A glutamate on one helix of the target, a YlxR family protein from Thermodesulfobacteriota, was the landmark of the site. The starting nanobody met it with both a salt bridge and a backbone hydrogen bond.

Target sequence: MQKRLKKETGKISKIQPVRTCIVCRRQFVKEKLQRYVWNFDTENVVLDSRQNMAGRGAYCCMDEKCEQMFLTGRQRWKRAFRLN

Starting nanobody: QVQLVESGGGLVQAGGSLRLSCAVSGRTSSVKSVGWFRQAPGKEREFVAGILWEYGVTYVADSAKGRFTISRDNAKNSVYLQMDSLKPEDTALYYCAAMKNSRVYLLSRRGEYHYWGQGTQVTVSS

A model of the two together, with the target as the first chain:
Amino acid sequence: MQKRLKKETGKISKIQPVRTCIVCRRQFVKEKLQRYVWNFDTENVVLDSRQNMAGRGAYCCMDEKCEQMFLTGRQRWKRAFRLN
Amino acid sequence: QVQLVESGGGLVQAGGSLRLSCAVSGRTSSVKSVGWFRQAPGKEREFVAGILWEYGVTYVADSAKGRFTISRDNAKNSVYLQMDSLKPEDTALYYCAAMKNSRVYLLSRRGEYHYWGQGTQVTVSS
């Protein structure tokens, strides 16, 4: 007789939070995405590794092409972080 | 073939500030990322902050968020760690390190850094 429930199965009523990669537009569970926030002092993005930093976030998946396009896409940053 | 030299360490009172510098020389075109690590006596070397050389994207450890800022000066081939609101627990030997990889999620991974400086001591007194 099983006495211990598996915690990793999750509850049927609980929805895993998903976010969209800002580059490829595919959806992933939040934990498979890298979250970035804007740093006004350095005028650049900062990796939010624990996904808990204040402010508007942008999510990018782990694909190398997506990361490269995000890190070089300053117009994308302006839209994502509501800059100007 | 890549050399890193830290400077700017010293003794400072709690609440004070220091700026560490890391001069990168040698085959600098192969350096894609620079990180700061620190090691207190009896503890493992831990990540403090990192920066992608070309893009300027940064990652700061939780213990340093809001207090430390990493930056670069490409003209001087240098990386800086501005440390504000210093606490006695920030006392450690601070190392600059470099890696050839530009992937952001690797910035905190000590094993990805193959070039290391000799370290500069930071001591924060009460």

Residues are numbered sequentially along each chain, without an antibody scheme. All structures and binding effects were computed rather than measured, and the predictions may be mistaken.

The binder's CDR2 lay along the target strand N44–L47 and reached the helical L71 and T72, while CDR3 addressed the glutamate, E67. Each round mutated the running best, initially the starting nanobody.

## Round 1: T58V+Y59T+V104H

In CDR2, T58 hydrogen-bonded backbone to backbone with target L47, and Y59 lay against L47 and S49. In CDR3, V104 touched target L47, E67 and L71. The triple variant was predicted to bind less avidly than the running best and was dropped. No reliable complex emerged, so the loss could not be traced to one mutation.

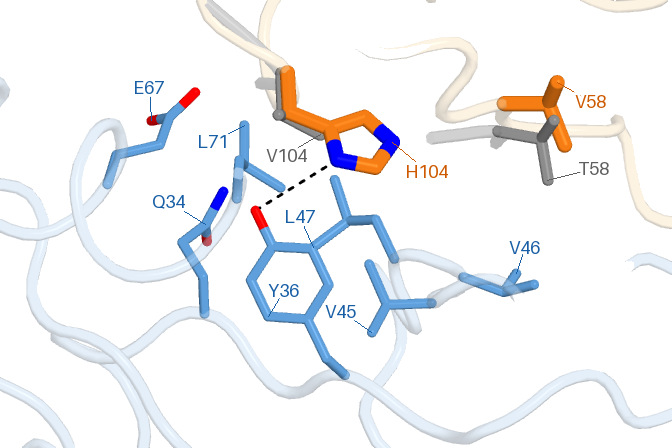
V104H and T58V near target V46, L47, E67 and L71, with old side chains gray, new ones orange and target residues blue. Here and below, any dashes link polar atoms that lie close in one sampled model; the text goes by what most predictions agree on, which may be fewer bonds.

## Round 2: G56Q+S102I+Y105V

The backbone of CDR2's G56 hydrogen-bonded to target N44. In CDR3, S102 grazed target E67 and Y105 rested on M62. The predicted effect on binding was unfavorable, and the starting design stayed. The variant's placement was too uncertain to reveal a cause.

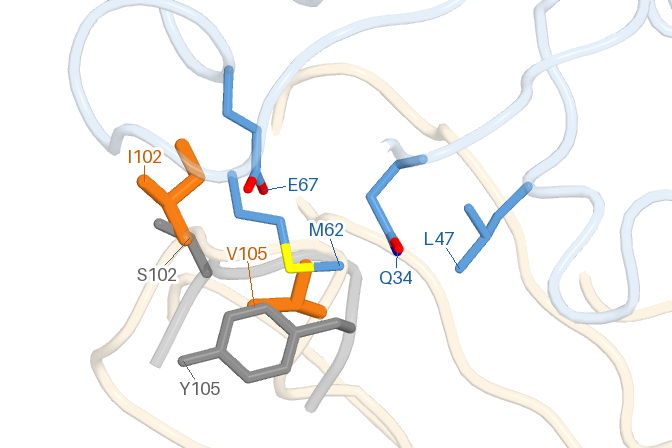
Y105V and S102I beside target Q34, L47, M62 and E67.

## Round 3: Y59L

Y59 packed against target L47 and S49 and hydrogen-bonded to the serine. In the model, Y59L performed better than the running best and replaced it. The leucine kept only L47. Binder V57 gained target Y36, while binder D62 and V104 lost packing against target R50 and L71, respectively. The hydrogen bond to S49 seemed dispensable, but these contacts did not explain the gain.

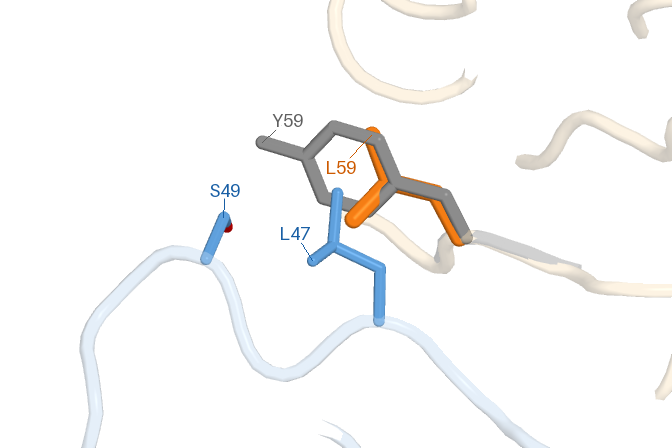
Y59L with target L47 and S49.

## Round 4: Y55S+L59V+R103N

CDR2's Y55 covered target L71 and T72, its backbone bonded to N44, and L59 touched target L47. CDR3's R103 lay against target E64, formed the salt bridge with E67 and hydrogen-bonded to the M62 backbone. With these mutations, the binder was expected to bind far less avidly, and none was kept. No dependable pose was found. Asparagine lacks arginine's reach and charge, a plausible liability beside glutamates, though the other mutations may have contributed.

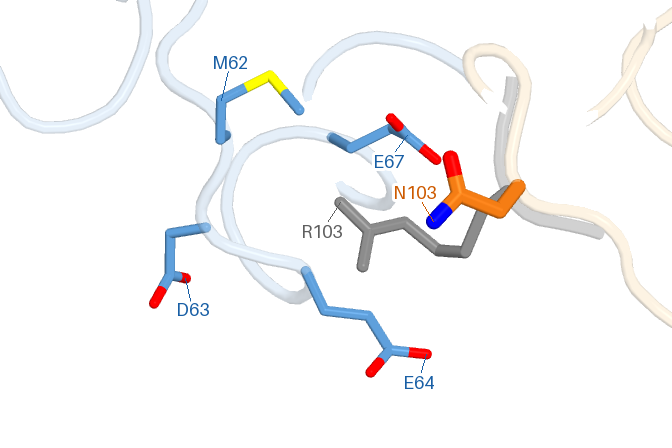
R103N, laid onto the earlier design's pose, near target M62, D63, E64 and E67.

## Round 5: S33G+T58V+Y105R

S33, in CDR1, had no steady contact with the target. T58 paired with the backbone of target L47, and Y105 leaned on M62. The variant was predicted to be affinity-enhancing and became the running best.

V58 paired with the backbones of both target V45 and L47 and packed against V46. R105 touched target Q34 and M62, and binder V104 gained Y36, while binder Y55 lost its bond to N44. Valine favors extended strands and offers V46 a nonpolar partner, so improved strand pairing was a reasonable inference, although no mutation was isolated.

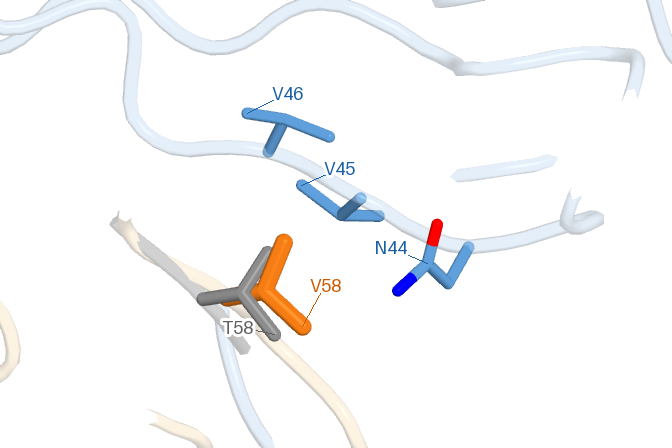
T58V alongside target N44, V45 and V46.

## Round 6: Y55G+V104A+R105A

Y55 now hydrogen-bonded to target Q68 and covered L71 and T72. V104 touched target Y36, L47 and E67, and R105 touched Q34 and M62. Modelled with the target, the variant seemed no different as a binder, and the running best stood.

G55 and A105 only brushed the target. A104 kept the backbone bond to target E67 and touched L71, and binder E54 gained T72. Either the removed side chains mattered little, or gains and losses cancelled.

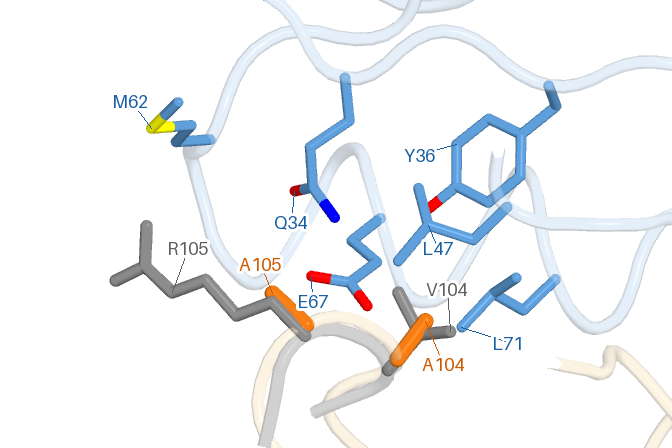
V104A and R105A among target Q34, Y36, L47, M62, E67 and L71.

## Round 7: Y55L

This mutation replaced only the tyrosine that met target Q68, L71 and T72. The variant was predicted to bind far less avidly than the running best and was discarded. L55 lost the Q68 bond but still packed on L71 and T72, its backbone bonded to N44, and binder V104 regained L71. So modest a change in contacts did not account for so large a drop.

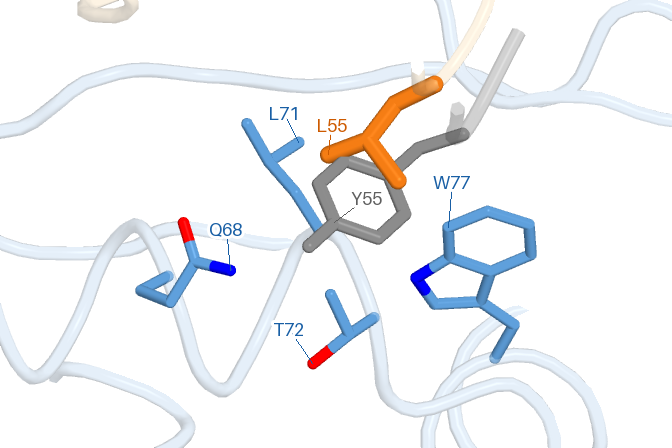
Y55L facing target Q68, L71, T72 and W77.

## Round 8: Y55G

The same tyrosine, against target Q68, L71 and T72, now lost its side chain altogether. The computed effect on binding was favorable, and Y55G was carried forward.

G55 merely skimmed target L71 and W77, while binder V104 gained L71. Since leucine also surrendered the Q68 bond and restored that V104 contact, neither change explained their opposite outcomes. Glycine's backbone freedom may have let CDR2 settle more comfortably. The result also suggested that V104A+R105A had offset a gain in round 6.

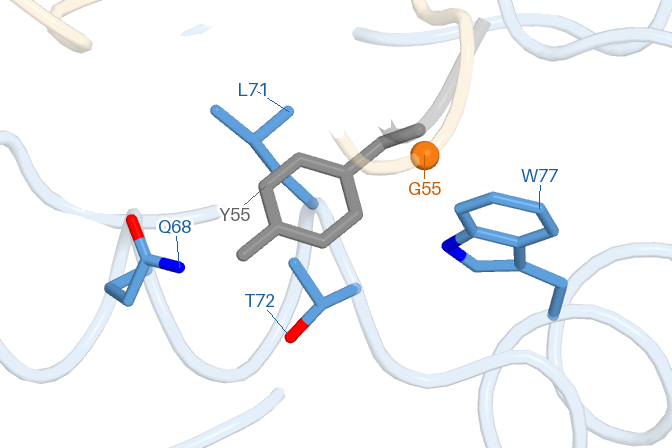
Y55G with target Q68, L71, T72 and W77.

## Round 9: W53L+L59Y+R105A

W53, in CDR2, made no lasting target contact, L59 touched target L47, and R105 by now only skimmed Q34, L47 and M62. This variant performed better in the prediction and became the running best.

L53 remained out of contact, A105 was marginal, and the restored Y59 packed on target L47 and S49. The contacts gave no clear explanation, and the tyrosine could not be credited, since leucine had been preferred in round 3. The presence of R105A here made V104A the likelier handicap in round 6.

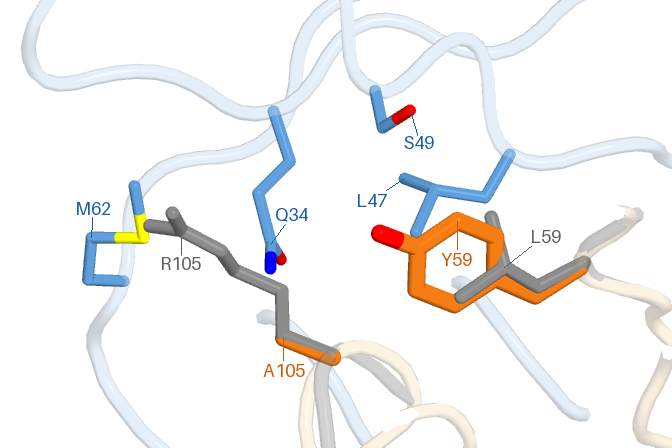
L59Y and R105A near target Q34, L47, S49 and M62.

## Round 10: V58I+R103W+V104H

V58 paired with the target strand, R103 bridged to target E67, and V104 sat against Y36, L47 and L71. With these mutations, the binder was expected to bind far less avidly, and the running best remained. The model could not place it with confidence. Losing the positive charge and putting a polar ring among hydrophobic residues were both possible causes.

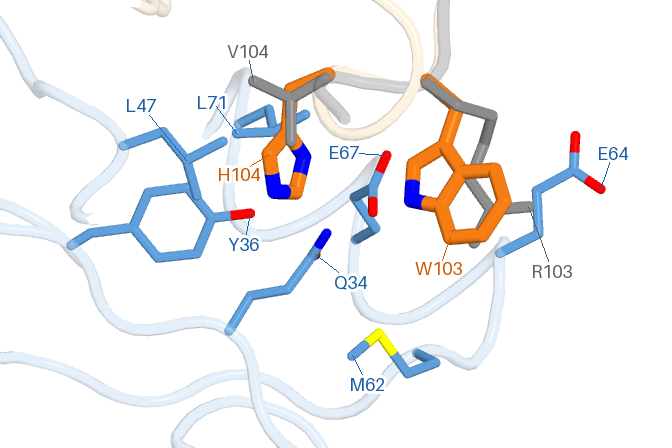
V104H and R103W, laid onto the earlier design's pose, near target Y36, L47, E64, E67 and L71.

## Round 11: E54K+M99T+V104A

CDR2's E54 touched target T72, CDR3's M99 had no steady partner, and V104 contacted target Y36, L47 and L71. The variant was predicted to be strongly affinity-lowering and was set aside. It yielded no trustworthy pose. V104A had been tolerated in round 6, which cast suspicion on the charge reversal or M99T, although the background had changed.

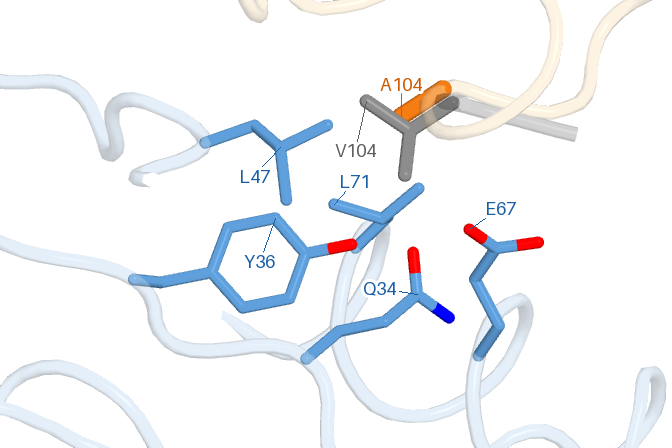
V104A among target Y36, L47, E67 and L71.

## Round 12: L52F

L52, in CDR2, packed against target L71. The modelled variant seemed a weaker binder and was not retained. F52 still touched L71. Binder S102 gained a backbone bond to target Q68 and R103 a salt bridge with E64, while V104 traded Y36 for packing on E67. The larger ring may have nudged CDR3 out of its best fit, a cost the new polar contacts apparently did not repay.

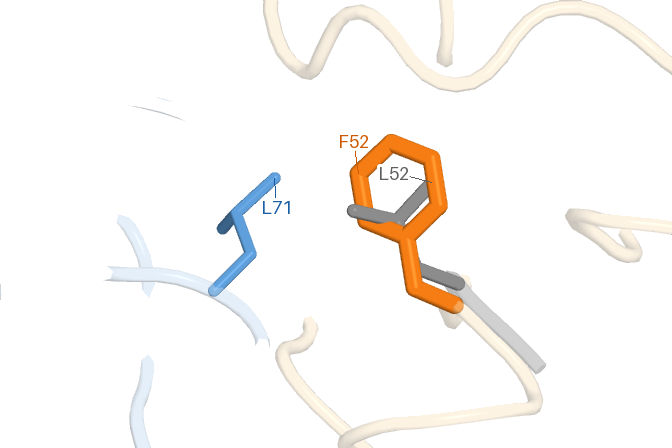
L52F beside target L71.

## Round 13: E54F+V58W+V104W

E54 met target T72, V58 lay against V46, and V104 against Y36, L47 and L71. The variant was predicted to bind far less avidly than the running best, which stayed in place. No convincing complex formed in the model. Tryptophans at the two valine positions probably demanded too much room, though E54F could have shared the blame.

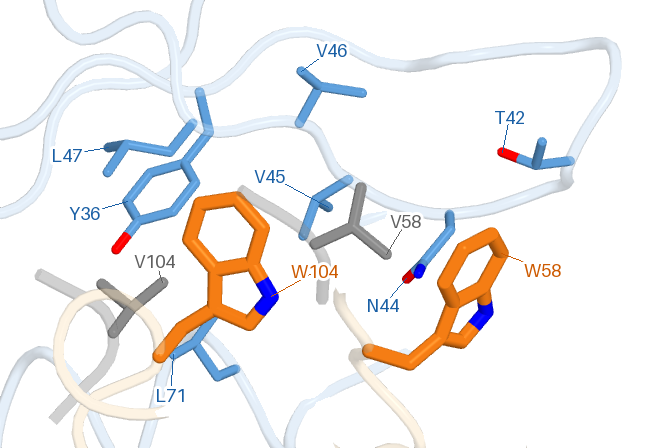
V104W and V58W near target Y36, V45, V46, L47 and L71.

## Round 14: V58F

V58 packed on target V46 while its backbone bonded to V45 and L47. The predicted effect of V58F was strongly unfavorable, and valine was retained. This mutation alone left the binder without a reliable pose. Threonine and valine, both small and β-branched, had supported the pairing, so an aromatic ring may have kept the strands from closing.

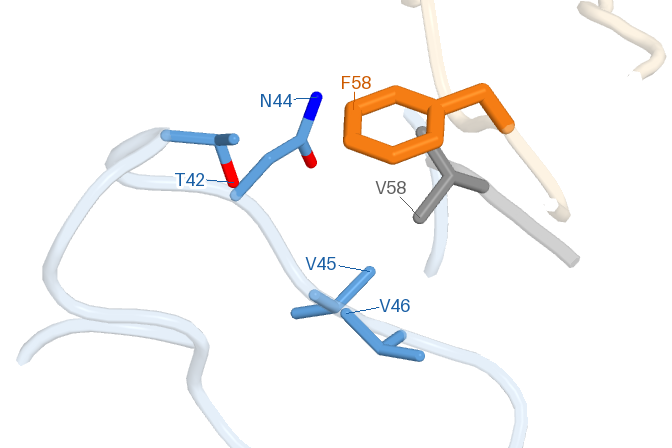
V58F beside target T42, N44, V45 and V46.

## Round 15: G56Q

G56 contacted the target through a backbone bond to N44. In the model, G56Q performed worse than the running best and was dropped. Q56 kept that bond, so the contacts did not explain the loss. The loop may prefer a backbone shape that comes most easily to glycine, which would also fit round 2.

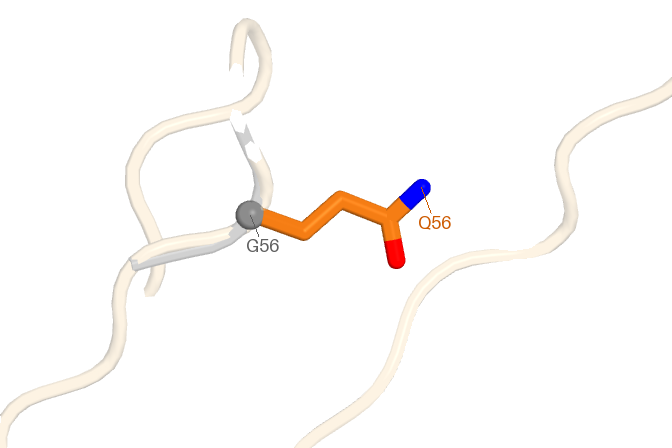
G56Q, with no target residue close enough to be drawn.

## Round 16: G56Y+Y59I+V104D

G56 bonded to target N44, Y59 covered L47 and S49, and V104 touched Y36, L47 and L71, its backbone bonded to E67. With these mutations, the binder was expected to bind far less avidly, and none was adopted. Its position on the target was unresolved. A carboxylate among hydrophobic residues and near E67 was a likely burden, as was losing glycine, but their effects could not be separated.

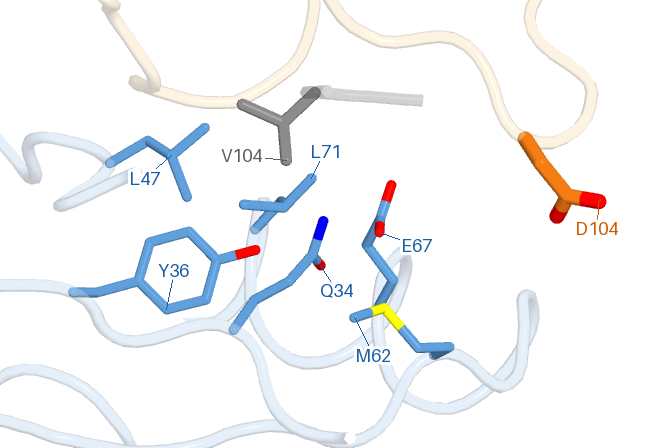
V104D, laid onto the earlier design's pose, near target Y36, L47, E67 and L71.

## The final design and the target's preferences

The best design overall came from round 9 and carried S33G+W53L+Y55G+T58V+Y105A, with position 59 back at tyrosine. Its interface was modelled with confidence, and it was predicted to bind far better than the starting nanobody.

Final nanobody: QVQLVESGGGLVQAGGSLRLSCAVSGRTSSVKGVGWFRQAPGKEREFVAGILLEGGVVYVADSAKGRFTISRDNAKNSVYLQMDSLKPEDTALYYCAAMKNSRVALLSRRGEYHYWGQGTQVTVSS

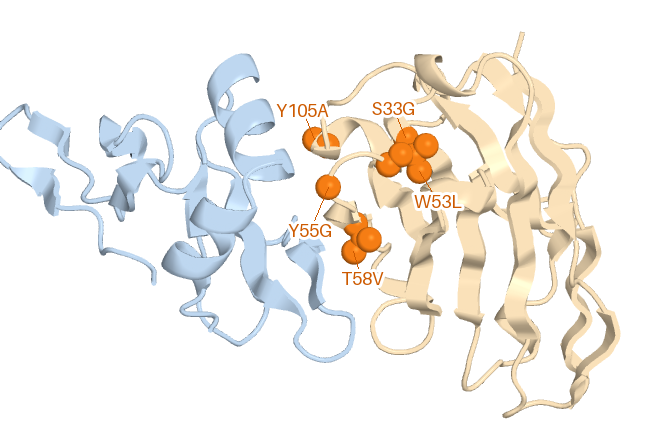
The whole final complex, with the target pale blue, the binder pale orange and side chains differing from the start as orange spheres.

The predictions favored a CDR2 that paired with target V45 and L47 through a small, β-branched residue at binder position 58, valine in the best design. They preferred glycine at 55 and 56, and accepted leucine or tyrosine at 59 against target L47. Compact aliphatic side chains at binder positions 52, 57 and 104 suited the hydrophobic surface around target L71 and Y36, whereas 105 needed little side chain.

Polar contacts framed this core: binder R103 with target E67, binder D62 with target R50, and binder S102 with target Q68. Every variant lacking R103 was predicted to bind far worse, although that position was never changed alone.

The clearest things to avoid were phenylalanine at 52 or 58, leucine at 55 and glutamine at 56. Large or charged residues at 104 also fared poorly, but only in combinations. On this target, the predictions favored close backbone pairing and modest side chains over added bulk.